Interviewer: The target is an ANTAR domain-containing protein from Pseudomonadota, possibly just one domain of it, and the site is mostly helical, with a few loop residues.

The target sequence: MEDATMNLQRTIDIARTAARLGEPGPLSTGEALTAALVLNRHDWLAEMGYTIAQALDRIDSDTAQHLRDAERVLRLEVP

The starting 72-residue minibinder: SEEEEIKEAAEYFLELAENFYKAKLEEEKKKGKSSPEKEEELYKEYLKEFEKDYELFIKILRRKLEKKKKEQ

This is the structural model for those sequences.
Amino acid sequence: MEDATMNLQRTIDIARTAARLGEPGPLSTGEALTAALVLNRHDWLAEMGYTIAQALDRIDSDTAQHLRDAERVLRLEVP
Amino acid sequence: SEEEEIKEAAEYFLELAENFYKAKLEEEKKKGKSSPEKEEELYKEYLKEFEKDYELFIKILRRKLEKKKKEQ
């Protein structure tokens, strides 16, 4: 059973955690790239040595398809 | 079609790149020393990096679509 809702929620949680920490350091490479893309953190991608294209290639397609929705959810959460 | 998939993916890539540029611009403005000259330099840097990265993105996407086609 595939659960697309869980994959979206994981994407949101990863990005939310990174936003609260203010850095990607505790996250795996895939998680940190995901967070950087969701949060629009060019500095994080540059620090890790990835362009946007390379980051999209590095993460899996299931995660990539949730990036836009995760960004929208987190944008609504910002006070 | 493959052309439609490329178009949709390219549109999303452009959205990401634009959002990254906007975030970078806001970061520069927060420093309090922003000027038209610095903003122009940032824009030129963005365009240069964007052009290179877009070519890479399309190359990667095209390769993935060819792989998917072979698996069918």

How do they meet?

Designer: Two binder helices lie across the target's hydrophobic Leu37, Ile52, Ala53 and Leu56, with its polar His42, Thr51, Asp57 and Arg68 nearby. All structures and binding effects here are computed, and none has been checked by experiment.

Interviewer: Would the binder bind better or worse after Y12I and L56R?

Designer: Better, by prediction. In the first helix, Tyr12 rests against the target's Leu67 and Arg68, while the smaller isoleucine only grazes its Leu56, Ala64 and Arg68. In the second, binder Leu56 lies against target Ala53 and Gln54, while arginine just brushes Thr51. Elsewhere, binder Phe13, Glu15 and Phe50 gain packing against target Leu56, Arg68 and Ile52 respectively, though binder Ile60 leaves target Asp57. The helices may settle more favorably, but neither change can take sole credit. This design becomes the parent sequence, the base for further changes.

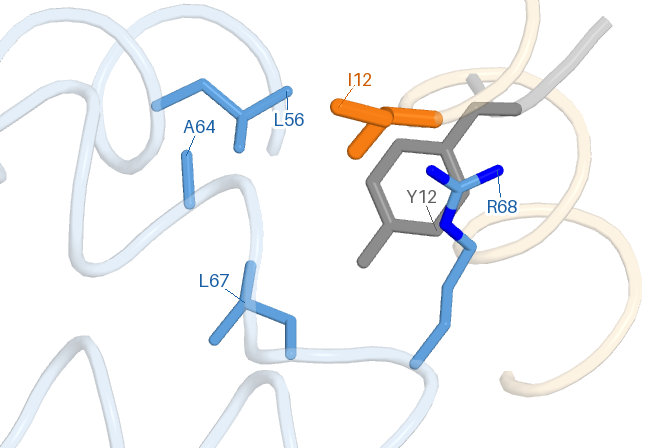
Y12I, with the old side chain gray, the new one orange, and target Leu56, Ala64, Leu67 and Arg68 blue. Dashes in these pictures mark polar contacts in a single prediction; the discussion ignores those that don't recur across predictions.

Interviewer: Is E15D expected to increase affinity for the target?

Designer: No; it is expected to stay about the same. Aspartate is one carbon shorter than glutamate but carries the same charge, and it keeps both the packing and the salt bridge with target Arg68. The parent sequence retains Glu15.

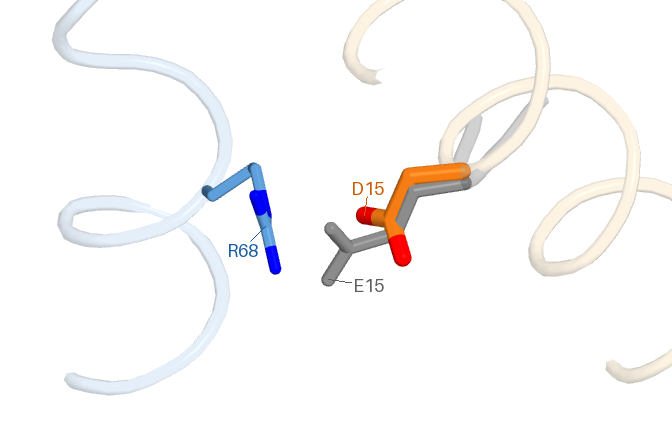
E15D beside target Arg68.

Interviewer: If E40R and F50L went into the binder, would the complex be more or less stable?

Designer: More stable, as modeled, and both are carried forward. Binder position 40 has no lasting target contact with either charge, and leucine at 50 gives up the phenylalanine's contact with target Ile52. Farther along that second helix, Arg56 now meets target Ala53 and Gln54, and Ile60 regains target Asp57. Perhaps the helix seats better, though either change could be responsible.

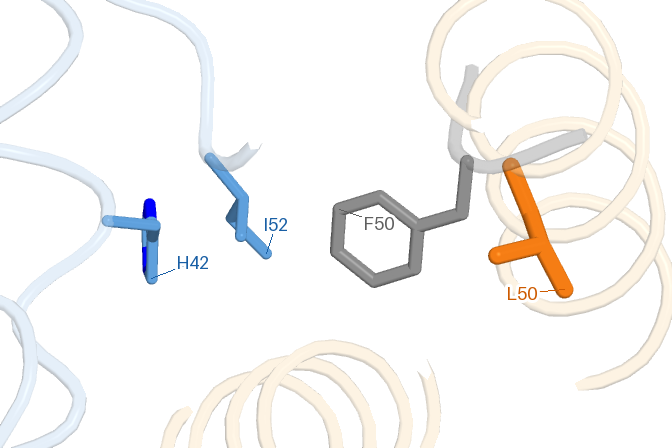
F50L with target His42 and Ile52.

Interviewer: Would the binder bind better or worse after F13L and E15S?

Designer: Worse, the prediction says, so neither is kept. Leucine at 13 still touches target Ile52, Ala53 and Leu56, but the short, neutral serine loses the salt bridge to target Arg68 and hardly reaches it. Binder Arg56 also lets go of target Ala53 and Gln54, and Ile60 of target Asp57, while Ile12 gains target Leu56. The lost charge pair is a plausible cause, as is the missing aromatic ring.

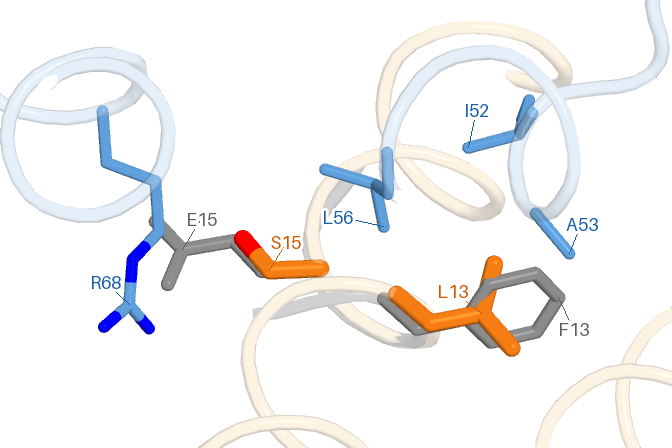
F13L and E15S with target Ile52, Ala53, Leu56 and Arg68.

Interviewer: Should K67E raise the affinity?

Designer: No; no change is expected. Near the binder's C-terminus, neither lysine nor glutamate holds a contact with the target, which may be why reversing the charge matters so little. The parent sequence stands.

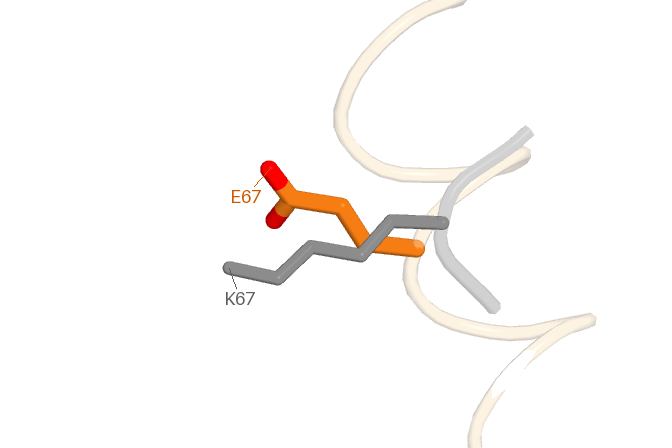
K67E, with no target residue close enough to draw.

Interviewer: With L16H, would the complex be more or less stable?

Designer: Far less stable, by prediction. Binder Leu16 sits against target Ile52 and Leu56. Histidine keeps Ile52 and trades Leu56 for the target's Leu37 and Leu67, while binder Asn19 picks up target Asn40. Contacts remain, but a polar ring among hydrophobic side chains probably sheds water without finding hydrogen bonds in return. Leu16 stays.

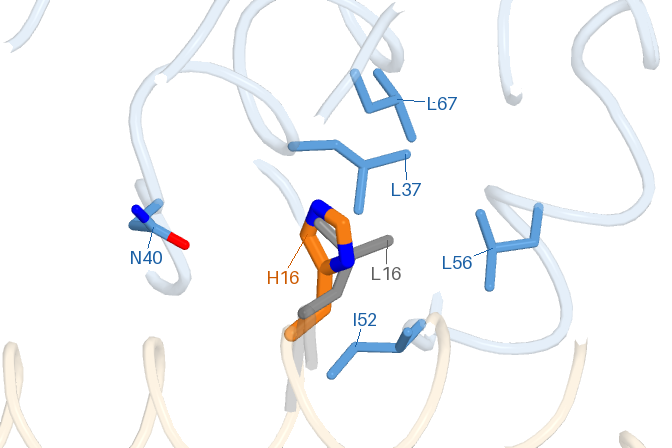
L16H among target Leu37, Asn40, Ile52, Leu56 and Leu67.

Interviewer: Would the binder do better or worse with E15D and K24Q together?

Designer: Neither; predicted binding is similar. Asp15 preserves the salt bridge to target Arg68, and glutamine at 24, farther along the first helix, leans on target His42 as lysine does. Neither change is adopted.

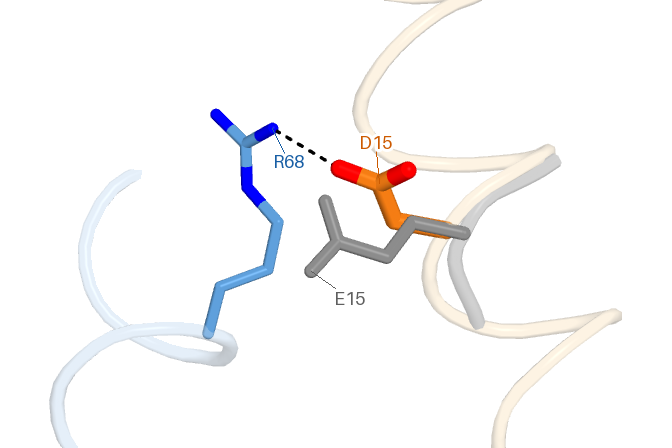
E15D next to target Arg68.

Interviewer: Are F20I and F57Q expected to increase affinity?

Designer: No; a decrease is expected. Binder Phe20 spans target Leu37, Asn40, Arg41, His42, Leu45 and Ile52, of which isoleucine reaches only Asn40, His42 and Ile52. Binder Phe57 presses on target Ala53 and Leu56, which the polar glutamine merely skims. Meanwhile, binder Ile12 gains target Arg68, and Glu15 pairs with target Arg72 but nears the like-charged Glu71. Both changes reduce hydrophobic coverage, so either could be costly, and both are dropped.

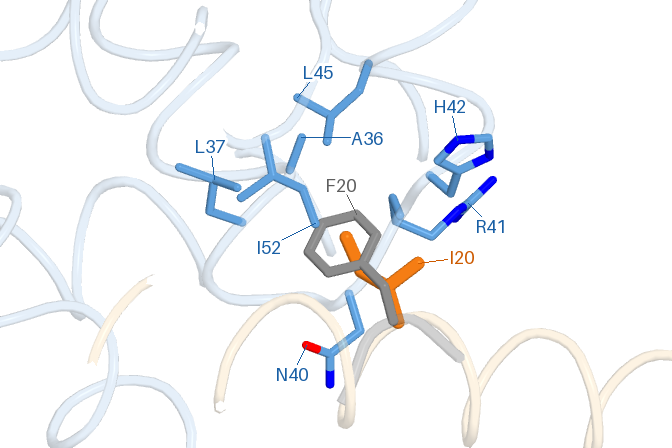
F20I with target Ala36, Leu37, Asn40, Arg41, His42, Leu45 and Ile52.

Interviewer: If A10L went in, would the complex be more or less stable?

Designer: More stable, according to the prediction. Neither alanine nor leucine at this first-helix position keeps contact with the target. Nearby, however, binder Glu8 forms a salt bridge with target Arg68, Ile12 settles against that same arginine, and Leu16 reaches target Leu37. The larger side chain may act indirectly, by adjusting packing within the binder. A10L joins the parent sequence.

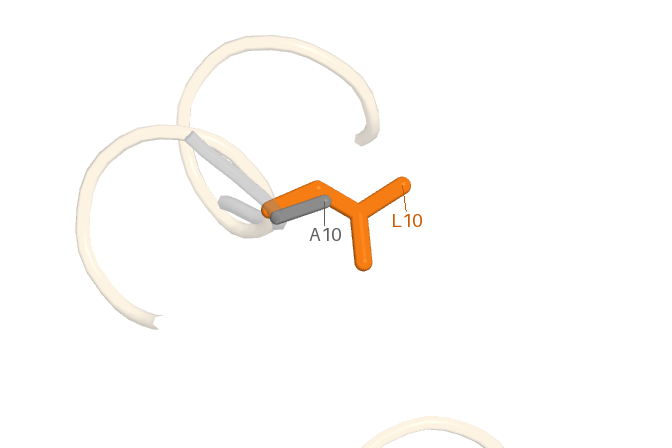
A10L, with no target residue near enough to show.

Interviewer: Would this new parent sequence bind better or worse after E15D and K24Q?

Designer: Neither, it is predicted to be similar. The shorter acid still pairs with target Arg68, and glutamine still meets target His42, a contact that apparently needs no positive charge. The parent sequence is unchanged.

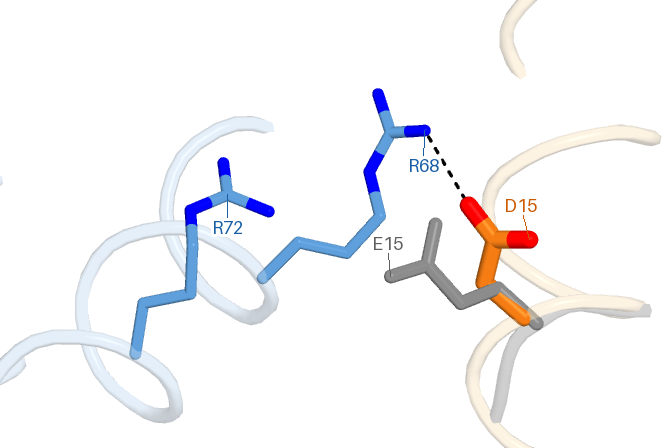
E15D with target Arg68 and Arg72.

Interviewer: Is E15D combined with L42H expected to raise affinity?

Designer: No; it is expected to fall, so the pair is set aside. Asp15 holds on to target Arg68, although binder Glu8 loses its bridge there. Binder position 42, in the second helix, has no persistent target contact before or after. Since E15D has little predicted effect in earlier designs, suspicion falls on L42H. Histidine might disturb the binder's own packing, but the contacts don't settle the cause.

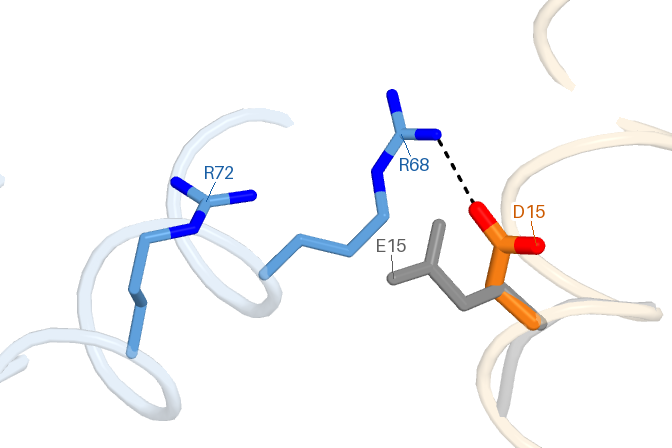
E15D alongside target Arg68 and Arg72.

Interviewer: Would K24Q alone make the complex more or less stable?

Designer: About equally stable, as computed. Lysine and glutamine both have a flexible stretch of carbon atoms, and both lie against target His42. The parent sequence keeps Lys24.

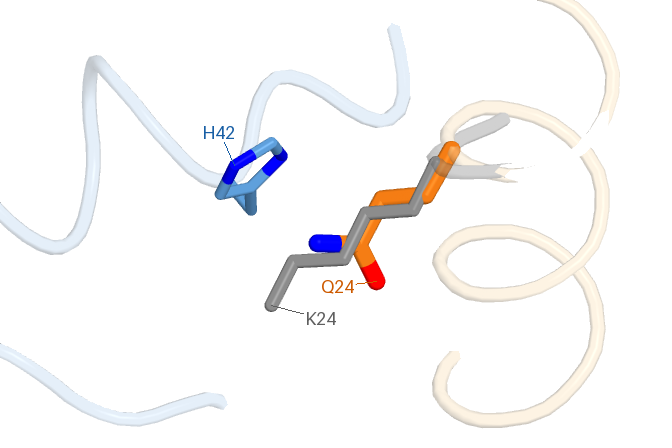
K24Q beside target His42.

Interviewer: Would the binder bind better or worse after E15D and F57M?

Designer: Neither; similar binding is expected. Methionine covers target Ala53 and Leu56 as Phe57 does, suggesting that a sizable hydrophobic side chain can serve without a ring. Asp15 keeps its bridge to target Arg68, while binder Glu8 loses its own and binder Arg63 gains one to target Asp57. Neither change is carried forward.

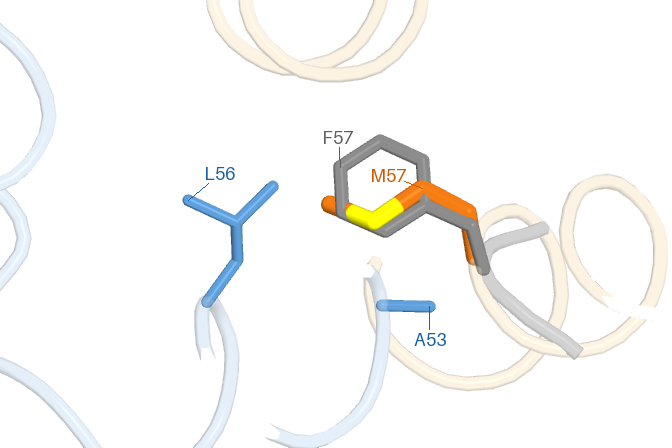
F57M with target Ala53 and Leu56.

Interviewer: Is D53I expected to increase affinity?

Designer: No; a large decrease is expected. Binder Asp53, in the second helix, nestles against target Thr51 and Ala53, and hydrogen-bonds to Thr51 and to the backbone of target Ile52 and Ala53. An isoleucine side chain can make none of those bonds, so the binder probably loses an anchor. This design cannot be placed on the target with confidence, leaving its new contacts unknown. Asp53 stays.

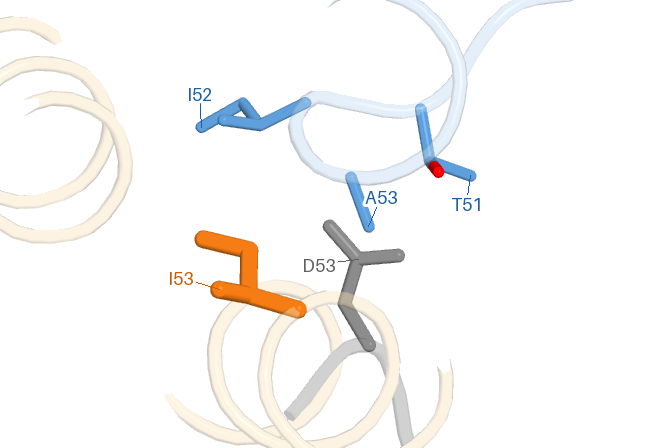
D53I laid onto the parent sequence's pose, with target Thr51, Ile52 and Ala53.

Interviewer: If E8S and I60P went in, would the complex be more or less stable?

Designer: Much less stable, as modeled. Serine at 8 exchanges the salt bridge with target Arg68 for a faint touch on target Gln65. Proline at 60 loses the isoleucine's packing against target Ala53 and Asp57, and binder Phe57 slips off target Leu56. Proline lacks the backbone hydrogen that a helix uses for bonding, so it may distort the second helix, but this design doesn't separate the two changes. Both are discarded.

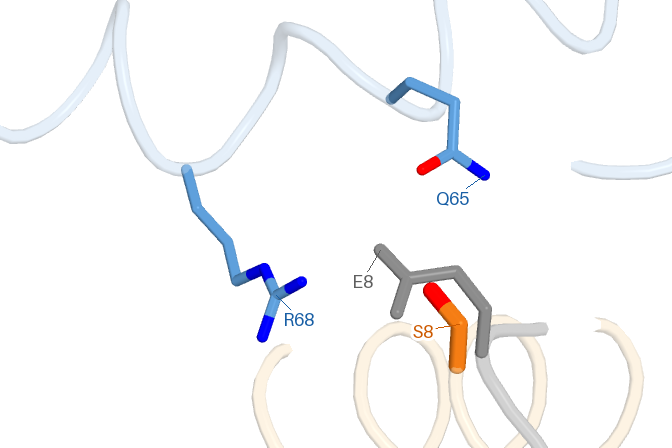
E8S with target Gln65 and Arg68.

Interviewer: Would the binder bind better or worse with K24Q and E66K?

Designer: Neither, the prediction is about the same. Gln24 maintains the contact with target His42, and binder position 66, late in the second helix, has no regular target partner with either charge. The parent sequence holds.

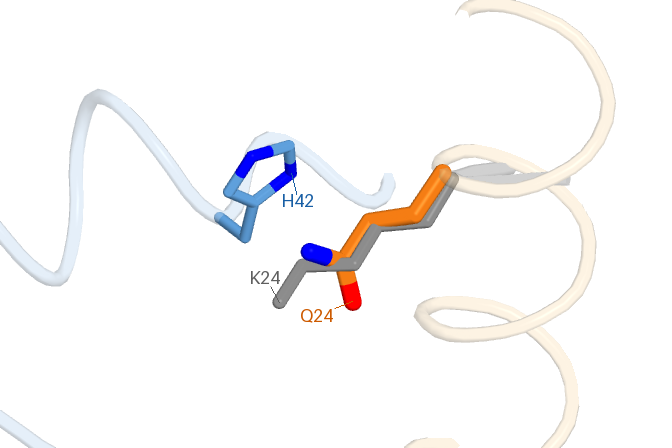
K24Q next to target His42.

Interviewer: Should K67E and K68R increase affinity?

Designer: No; little change is expected. Neither binder position engages the target steadily, before or after. Binder Arg63 gains a salt bridge to target Asp57 with no evident benefit, and the changes are left out.

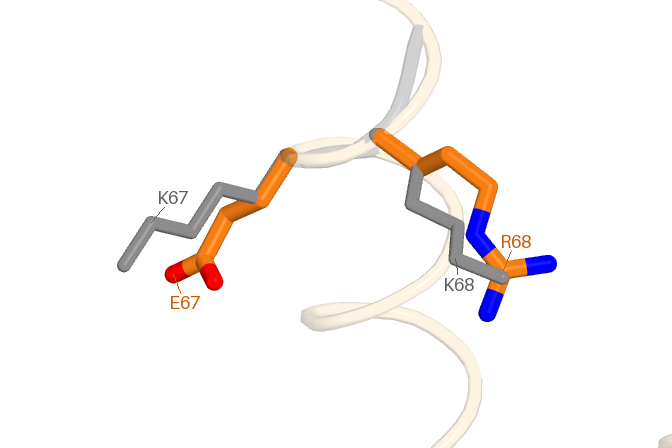
K67E and K68R, with no target residue close enough to appear.

Interviewer: Which design comes out best overall?

Designer: The one carrying Y12I, L56R, E40R, F50L and A10L. It is predicted to bind far better than the starting design, with a confidently modeled interface.

Its sequence: SEEEEIKEALEIFLELAENFYKAKLEEEKKKGKSSPEKERELYKEYLKELEKDYERFIKILRRKLEKKKKEQ

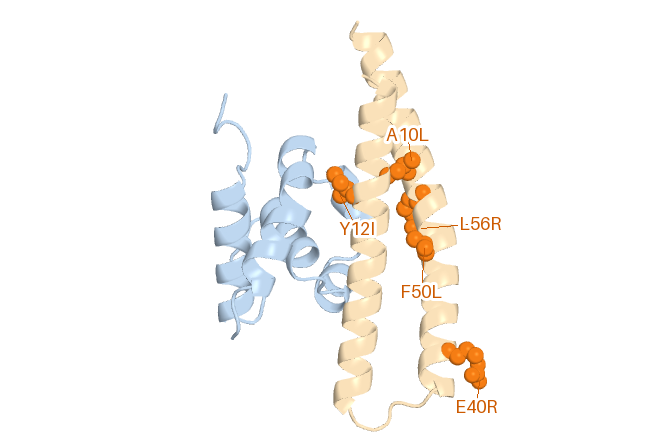
The final complex, with the target pale blue, the binder pale orange, and side chains that differ from the start as orange spheres.

Interviewer: What does this target want from a binder?

Designer: The predictions favor a hydrophobic face with a polar anchor. Binder Phe13, Leu16, Phe20 and Phe57 cover the target's Leu37, Ile52, Ala53 and Leu56, with binder Ile60 extending that face, and methionine appears acceptable at 57. Binder Asp53 supplies hydrogen bonds to target Thr51 and the adjoining backbone. The evidence is clearest for Leu16 and Asp53, each changed alone.

At the edges, the predictions favor an acid of either length at binder position 15, facing target Arg68, and accept lysine or glutamine at 24, against target His42. The best design also pairs binder Glu8 with target Arg68 and binder Lys64 with target Asp57. Its Leu10, its Ile12 with Arg56, and its Arg40 with Leu50 seem to help largely through contacts made elsewhere, so positions off the interface deserve attention too.

The predictions argue against histidine at binder position 16 and isoleucine at 53. Less certainly, because these come in pairs, they also disfavor shrinking Phe13 or Phe20, serine at 8 or 15, polar replacements at 42 or 57, and proline at 60. Reversing the charge at binder position 66 or 67 is predicted to make little difference.